Side-chain substitutions in a minibinder against a Reinekea DsrE family protein

The target is a DsrE family protein from Reinekea, possibly a single domain of it. The site combines a helical surface with neighbouring loops, and the binder has 94 residues. All structures and outcomes here come from computation, not from measured affinities.

Target sequence: MQCNKVFAILSFALTAAVSAENLSPGIVTTSPYVAQIEAHTATELDHILQRVDSILKEEQSYSVSSPVALVLHGAEIQAFLKSNYQQNQALVDLAAKLDAYNAVEIQVCETWMRLNGVDHSQLPPFISTVPYGPAAEAALVDQGYEYF

Starting binder: MRKRYELEFTEEEFRALKRAMARFKRRDKEMVATFKSLRFEYHEGRFIAIVSLSEDELRELLEYLEESAEEADEEDAEILREIAEDIREILAAA

The predicted pose of the binder on its target:
């Protein structure tokens, strides 16, 4: 009978050792994430934020992780208008909490804002803006962000 | 159990805090705990950010603010130092 399997066993053991070295202590590599927003509704936003909140509750540290980017460029932005806050309190407070933890980064399309007569002062203080939401999302994907 | 202190931040103060956090990738358990209780109150077109902190959390936030003010731009550094001074006054009275 042939002894070829002896070499395969040794190669497997060496491969396992190399794999352990790729997980060097003190270095955590994770892909950055961007939210996939398709319906552009407050319900879809809430589901995304609830997913992030669930992960945050399971993790105790974000020292090496990146926030989930949310690039908003549709009607879902209306949920963040200060004038709508009483109707959207739970959603807005959740978003603010997650932003403060650096678990999310919420970016609103300035083009949408102009078309809808919205200026930055009508949005909560944790909202960032980008000139054109679709381009900003595409740029993140080009930088290697994965959909969340 | 432990006494908790409510801190209120104007929108400008909250933005300075957010910029400080984004500039330093040192989010850890101490800083995450600082914002566990974050909520808003909305008054006359402006949010007030409110956090409820223990004495230990105040001390940790103070250290963070002092470090961040050394590395922030001048405008933010002034805001962060004013917040830190308010915290020092709270802690001195505790």
């Amino acid at each position: 009978m042939q002894c070829n399997k002896v070499f395969a066993i040794l190669s497997f053991a060496l491969t396992a050792a190399v794999s352990a070295e790729n997980l060097s202590p003190g270095i955590v590599t994770t892909s950055p994430y961007v939210a996939q927003i398709e319906a552009h509704t407050a319900t879809e936003l809430d589901h995304i934020l609830q997913r992030v909140d669930s992960i945050l509750k399971e993790e105790q540290s974000y020292s090496v992780s990146s926030p989930v980017a949310l690039v908003l460029h549709g009607a879902e932005i209306q949920a963040f208008l200060k004038s709508n806050y009483q109707q959207n309190q739970a959603l807005v407070d959740l978003a603010a909490k997650l932003d403060a933890y650096n678990a999310v980064e919420i970016q609103v399309c300035e083009t949408w804002m102009r078309l809808n007569g919205v200026d930055h002062s009508q949005l909560p203080p944790f909202i960032s803006t980008v000139p054109y939401g679709p381009a900003a999302e595409a740029a993140l994907v080009d930088q290697g962000y994965e959909y969340f | 159990m432990r006494k908790r202190y409510e801190l209120e931040f104007t929108e400008e103060e909250f933005r300075a805090l957010k910029r400080a956090m984004a500039r330093f990738k040192r989010r850890d358990k101490e800083m995450v705990a600082t914002f566990k209780s974050l909520r808003f109150e909305y008054h006359e077109g402006r949010f007030i950010a409110i956090v409820s902190l223990s004495e230990d959390e105040l001390r940790e936030l103070l250290e963070y603010l002092e470090e961040s003010a050394e590395e922030a731009d001048e405008e933010d550094a002034e805001i962060l130092r004013e917040i830190a001074e308010d915290i020092r006054e709270i802690l001195a009275a505790a």

Initially, the binder's first helix lies across target Pro125 and Phe126, with salt bridges from binder Glu11 to Lys82 and binder Lys18 to Asp99. Its second helix meets target Ala100 and Tyr101, while its strands reach Lys82, Tyr85 and Ala96. Substituted positions always belong to the binder. Each mutant is compared with the reference, the best design so far, beginning with the starting binder.

1. With glutamate 11 to phenylalanine and lysine 25 to tyrosine, predicted binding is much weaker. Glu11, in the first helix, pairs with target Lys82, whereas loop residue Lys25 only grazes target Ser63. Losing the salt bridge is the likelier cost, but the mutant has no reliable pose to confirm this.

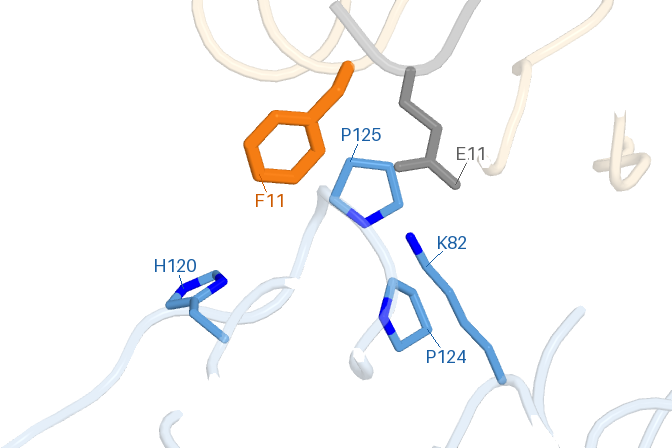
Glutamate 11 to phenylalanine near target Lys82 and Pro125, with the old side chain gray, the new one orange and target residues blue. These views use one predicted model apiece and draw its polar contacts as dashes; a bond that most other predictions lack is treated as absent in the text.

2. Arginine 15 to tyrosine with tyrosine 42 to glutamine is predicted to weaken binding. Position 15, in the first helix, keeps its contact with target Pro125. On the second strand, Gln42 hydrogen-bonds to the backbone of target Lys82 but loses Tyr85, suggesting that this bond is a poor exchange for the ring.

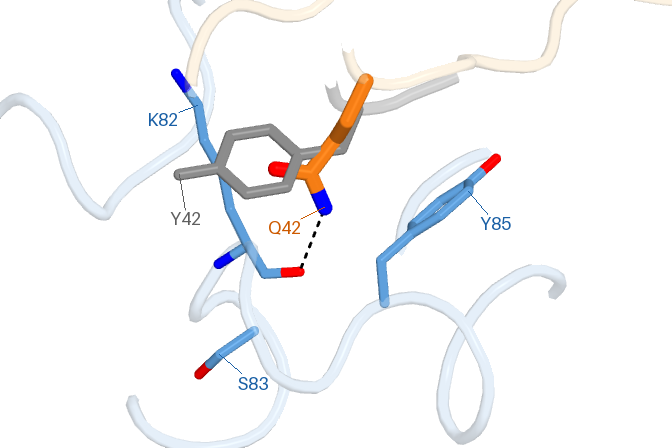
Tyrosine 42 to glutamine beside target Lys82, Ser83 and Tyr85, with the old binder laid onto the new pose.

3. Predicted affinity falls sharply with lysine 18 to serine and phenylalanine 47 to isoleucine. Serine cannot form the salt bridge to target Asp99, and isoleucine reshapes a third-strand side chain that rests against target Lys82, Tyr85, Pro124 and Pro125. No dependable pose emerges, and either could be responsible.

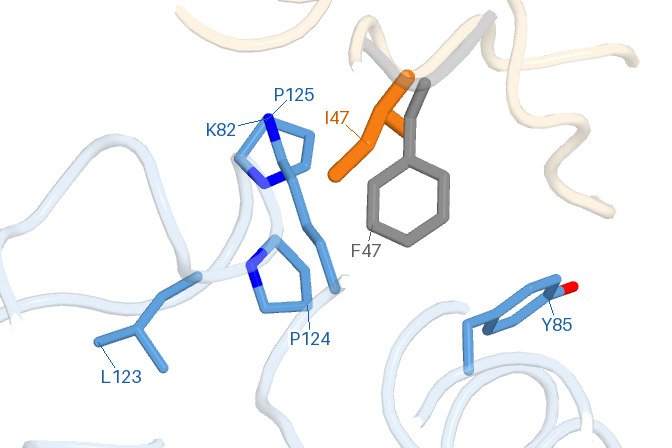
Phenylalanine 47 to isoleucine near target Lys82, Tyr85, Pro124 and Pro125, with the mutant laid onto the earlier pose.

4. Glutamate 11 to leucine with tyrosine 42 to isoleucine is predicted to be harmful. The binder's placement becomes uncertain. Both original residues engage target Lys82, so the mutant plausibly suffers from giving up a complementary charge and an aromatic face around the same lysine.

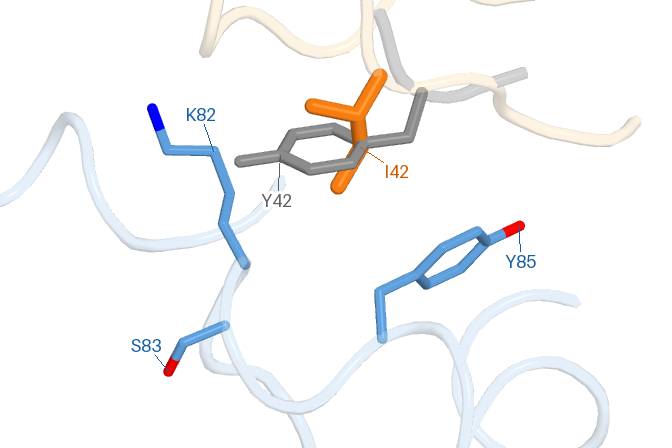
Tyrosine 42 to isoleucine near target Lys82, Ser83 and Tyr85.

5. For glutamate 11 to aspartate and lysine 18 to methionine, predicted binding is far weaker, with no trustworthy pose. Aspartate keeps the charge but may fall short of target Lys82. Methionine could still lie against target Phe126 but cannot pair with Asp99, so both salt bridges are at risk.

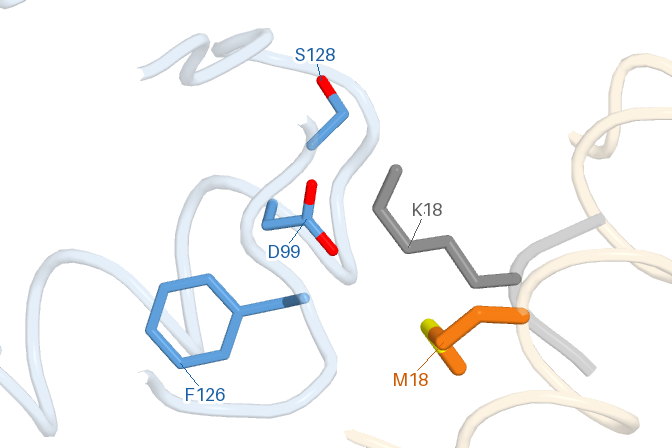
Lysine 18 to methionine near target Asp99 and Phe126.

6. Combining glutamate 11 to phenylalanine with lysine 29 to histidine makes predicted affinity fall steeply. Lys29, in the second helix, touches target Gln60 in the reference; the mutant cannot be placed reliably. The resemblance to mutant 1 points toward their shared loss of Glu11.

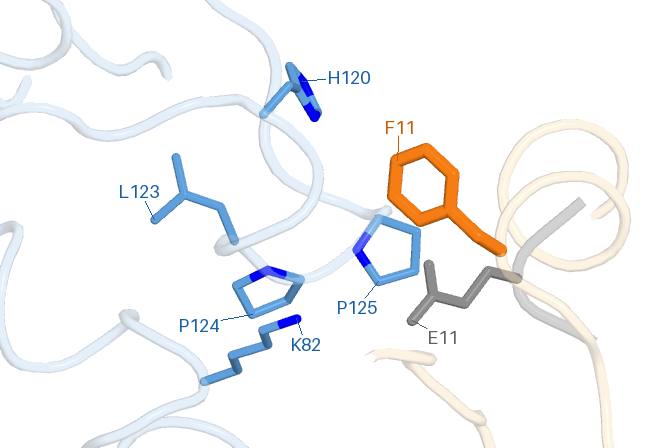
Glutamate 11 to phenylalanine near target Lys82, His120, Pro124 and Pro125.

7. Glutamate 11 to aspartate with arginine 27 to glycine is predicted to weaken binding. Loop residue Arg27 only brushes target Tyr62, Tyr101 and Asn102. The pose is again unresolved: the shorter acid may miss target Lys82, although glycine could also loosen the loop.

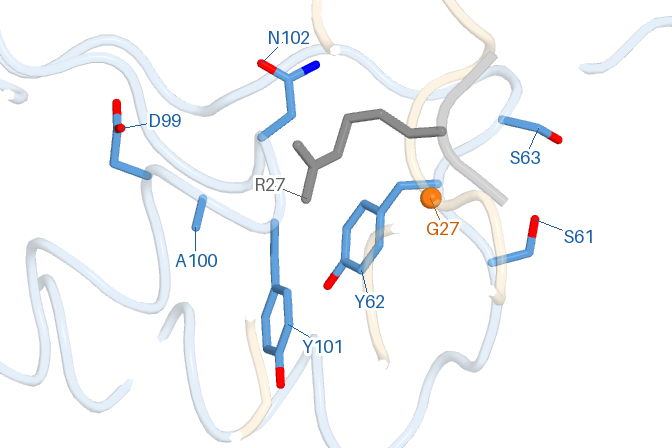
Arginine 27 to glycine near target Tyr62, Tyr101 and Asn102, with the mutant laid onto the earlier pose.

8. With phenylalanine 14 to tyrosine and phenylalanine 47 to leucine, predicted binding is much stronger. Tyr14, in the first helix, retains target Pro125 and Phe126. Leu47 keeps target Lys82, Tyr85 and Pro124 but releases Pro125, and binder Tyr42 gains Ser83. The smaller leucine may let the strands settle better, though the contacts neither explain so large a gain nor apportion it. This mutant becomes the reference.

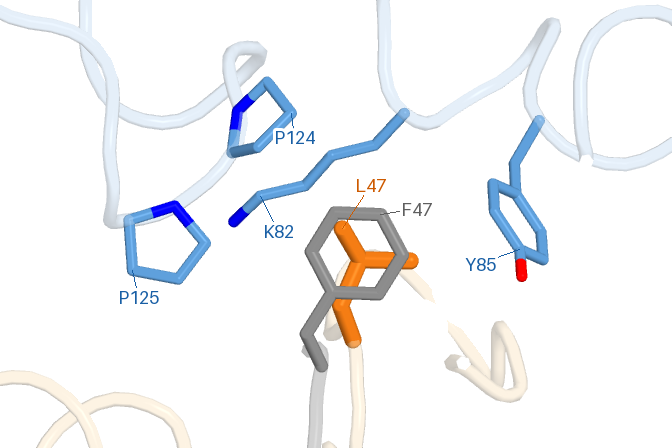
Phenylalanine 47 to leucine among target Lys82, Tyr85, Pro124 and Pro125.

9. Predicted affinity falls with arginine 27 to proline and tyrosine 42 to glutamate. Pro27 trades faint contacts with target Ser63 and Val64 for packing against Tyr101. Glu42 scarcely reaches target Lys82, where tyrosine lay against both Lys82 and Ser83. An opposite charge seems not to replace the ring's surface.

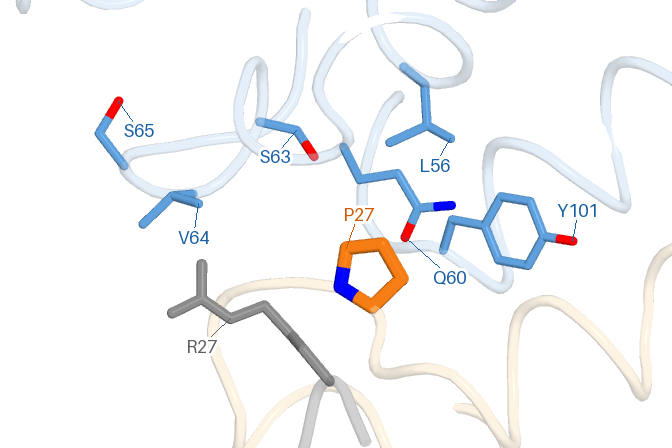
Arginine 27 to proline near target Ser63, Val64 and Tyr101.

10. Phenylalanine 35 to valine with glycine 45 to aspartate is predicted to be very harmful. In the second helix, Val35 adds target Lys97 and Tyr101 to the existing Ala100 contact, and binder Arg15 gains a hydrogen bond to the Pro125 backbone. However, loop position 45 loses its light touch on target Lys82 and Ser121, and binder Tyr42 leaves Ser83. That loop may need glycine's flexibility.

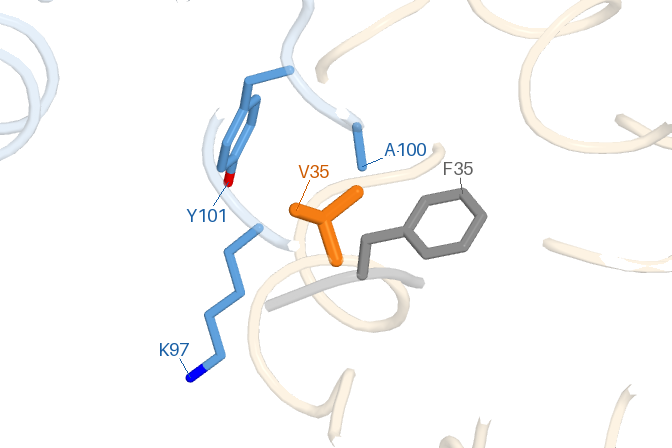
Phenylalanine 35 to valine beside target Lys97, Ala100 and Tyr101.

11. Lysine 18 to arginine with alanine 22 to lysine is predicted to strengthen binding. Arg18 preserves the salt bridge to target Asp99 and adds contact with Phe126, which suits its flat guanidinium group. Further along the first helix, Lys22 hydrogen-bonds to target Asn102, where alanine had no lasting contact. Either may contribute, and both enter the new reference.

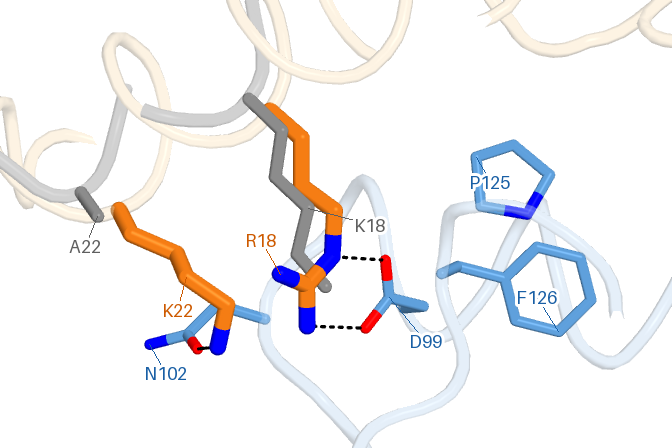
Lysine 18 to arginine and alanine 22 to lysine beside target Asp99, Asn102 and Phe126.

12. With methionine 21 to arginine and tyrosine 42 to glutamate, predicted binding is weaker. Arg21, in the first helix, still lies against target Ala100 and adds a hydrogen bond to its backbone. Yet the pose shifts, binder Lys22 loses Asn102, and Glu42 leaves target Lys82 and Ser83, merely skimming Tyr85 and Gln86. These losses appear to outweigh the new bond.

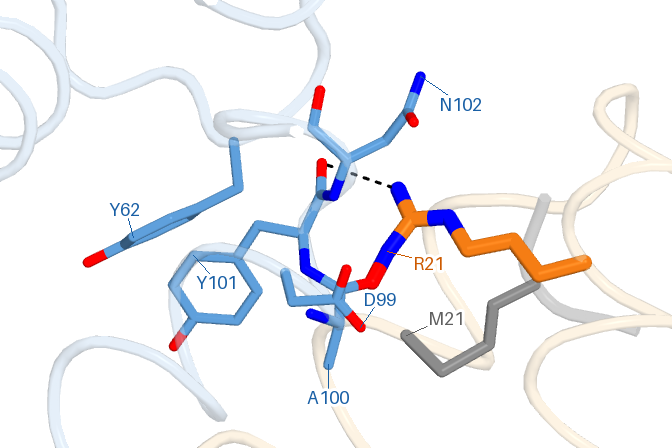
Methionine 21 to arginine near target Ala100, Tyr101 and Asn102.

13. Predicted affinity falls markedly with lysine 29 to arginine and lysine 36 to aspartate, both in the second helix. Position 29 has no persistent target contact before or after. Asp36 hydrogen-bonds to target Tyr101, which lysine only grazed, and binder Phe35 also engages it. Meanwhile binder Tyr14, Val32 and Tyr42 lose target Phe126, Tyr62 and Ser83, respectively, suggesting a local gain at the expense of the wider fit.

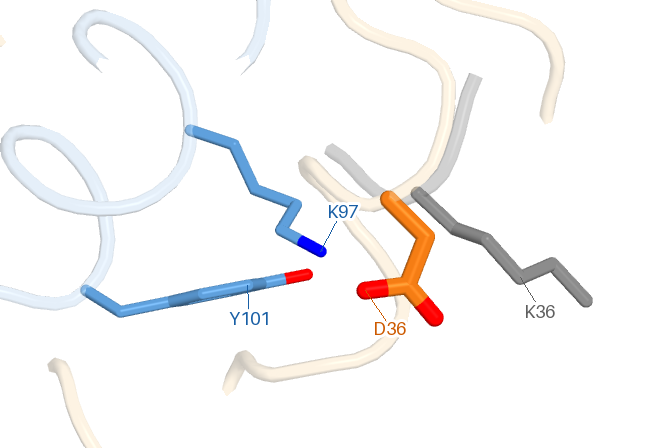
Lysine 36 to aspartate beside target Lys97 and Tyr101.

14. Arginine 15 to lysine with methionine 21 to arginine is predicted to be harmful. Lys15 maintains contact with target Pro125. Arg21 hydrogen-bonds to the backbones of target Ala100 and Tyr101 and reaches Asn102, but binder Lys22 loses its bond there, as in mutant 12. Arg21 may therefore compete with its positively charged neighbour.

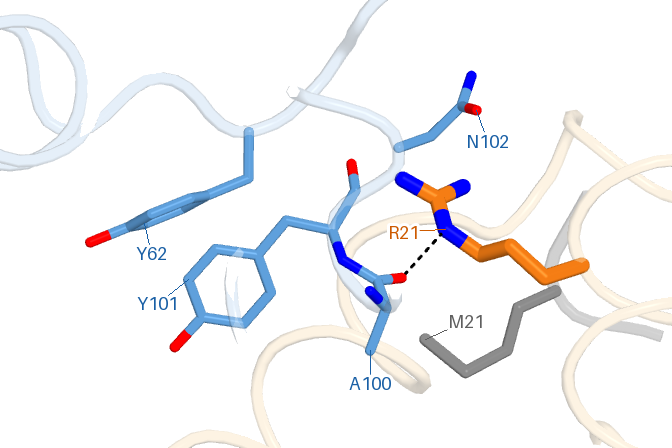
Methionine 21 to arginine near target Tyr62, Ala100, Tyr101 and Asn102.

15. For arginine 15 to glutamine and arginine 39 to proline, predicted binding is much weaker, and no credible pose remains. Arg15 rests against target Pro125, while Arg39 lightly contacts target Tyr85 and Asp93. Proline, lacking an amide hydrogen, may disrupt the second strand, although glutamine could share the blame.

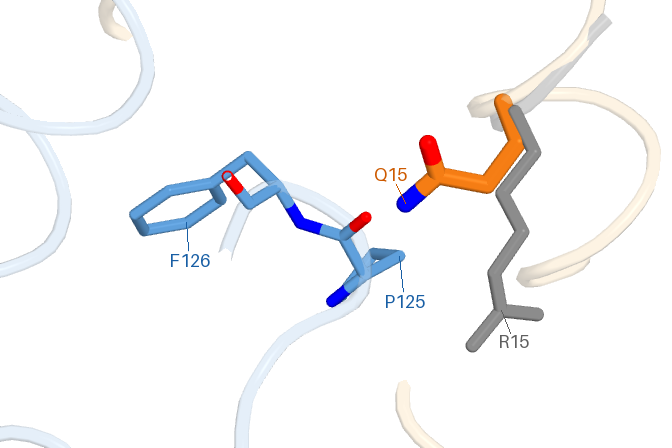
Arginine 15 to glutamine near target Pro125 and Phe126, with the mutant laid onto the earlier pose.

16. Valine 32 to leucine with tyrosine 42 to aspartate is predicted to weaken binding. Leu32, in the second helix, keeps its packing and backbone hydrogen bond with target Tyr101 but loses Tyr62. Asp42 hardly meets target Lys82, and binder Tyr14 loses Phe126. The interface thus thins in several places, probably explaining the decline.

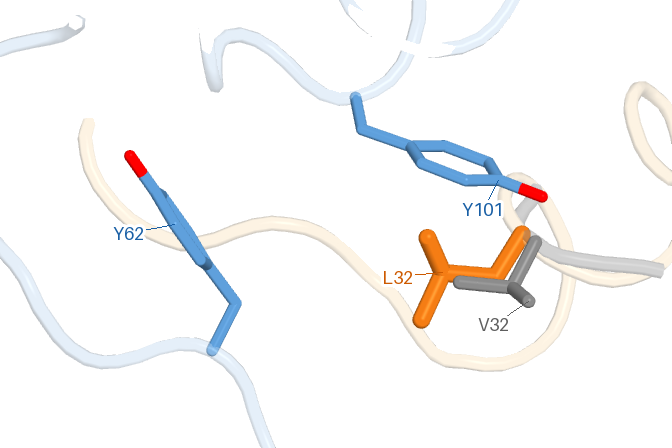
Valine 32 to leucine beside target Tyr62 and Tyr101.

The best design is mutant 11, which carries Tyr14, Arg18, Lys22 and Leu47. Its interface is confidently modelled, and its predicted binding is much stronger than the starting binder's.

Final binder: MRKRYELEFTEEEYRALRRAMKRFKRRDKEMVATFKSLRFEYHEGRLIAIVSLSEDELRELLEYLEESAEEADEEDAEILREIAEDIREILAAA

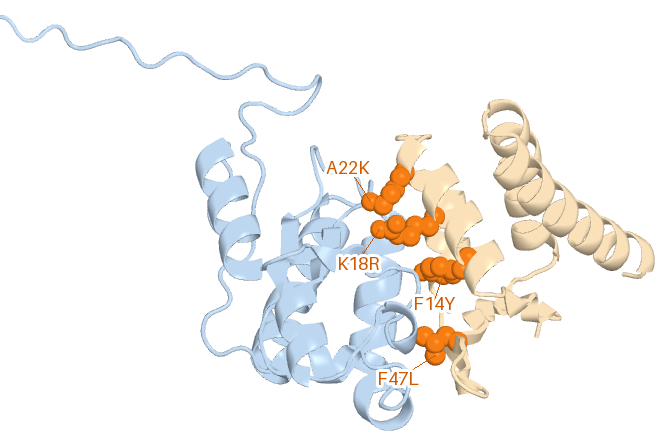
The whole final complex, with the target pale blue, the binder pale orange and side chains that differ from the start as orange spheres.

Because substitutions come in pairs, preferences at individual positions remain inferences. The predictions favor two salt bridges flanking a nonpolar patch: glutamate at binder position 11 for target Lys82, and a long basic residue, arginine in the best design, at 18 for Asp99. Between them, binder Tyr14 covers target Pro125 and Phe126, with Arg15 also against Pro125. Around target Lys82, they favor tyrosine at 42, glycine at 45 and leucine at 47. Binder Met21, Phe35, Leu38 and Phe40 supply hydrophobic cover for target Ala96 and Ala100, while Val32 meets Tyr62 and Tyr101 and Lys22 reaches Asn102.

The predictions disfavor shortening or neutralizing the acid at 11, removing the charge at 18, replacing the ring at 42, and placing arginine at 21, aspartate at 36 or proline at 39. New hydrogen bonds that come at the cost of established contacts are not predicted to help.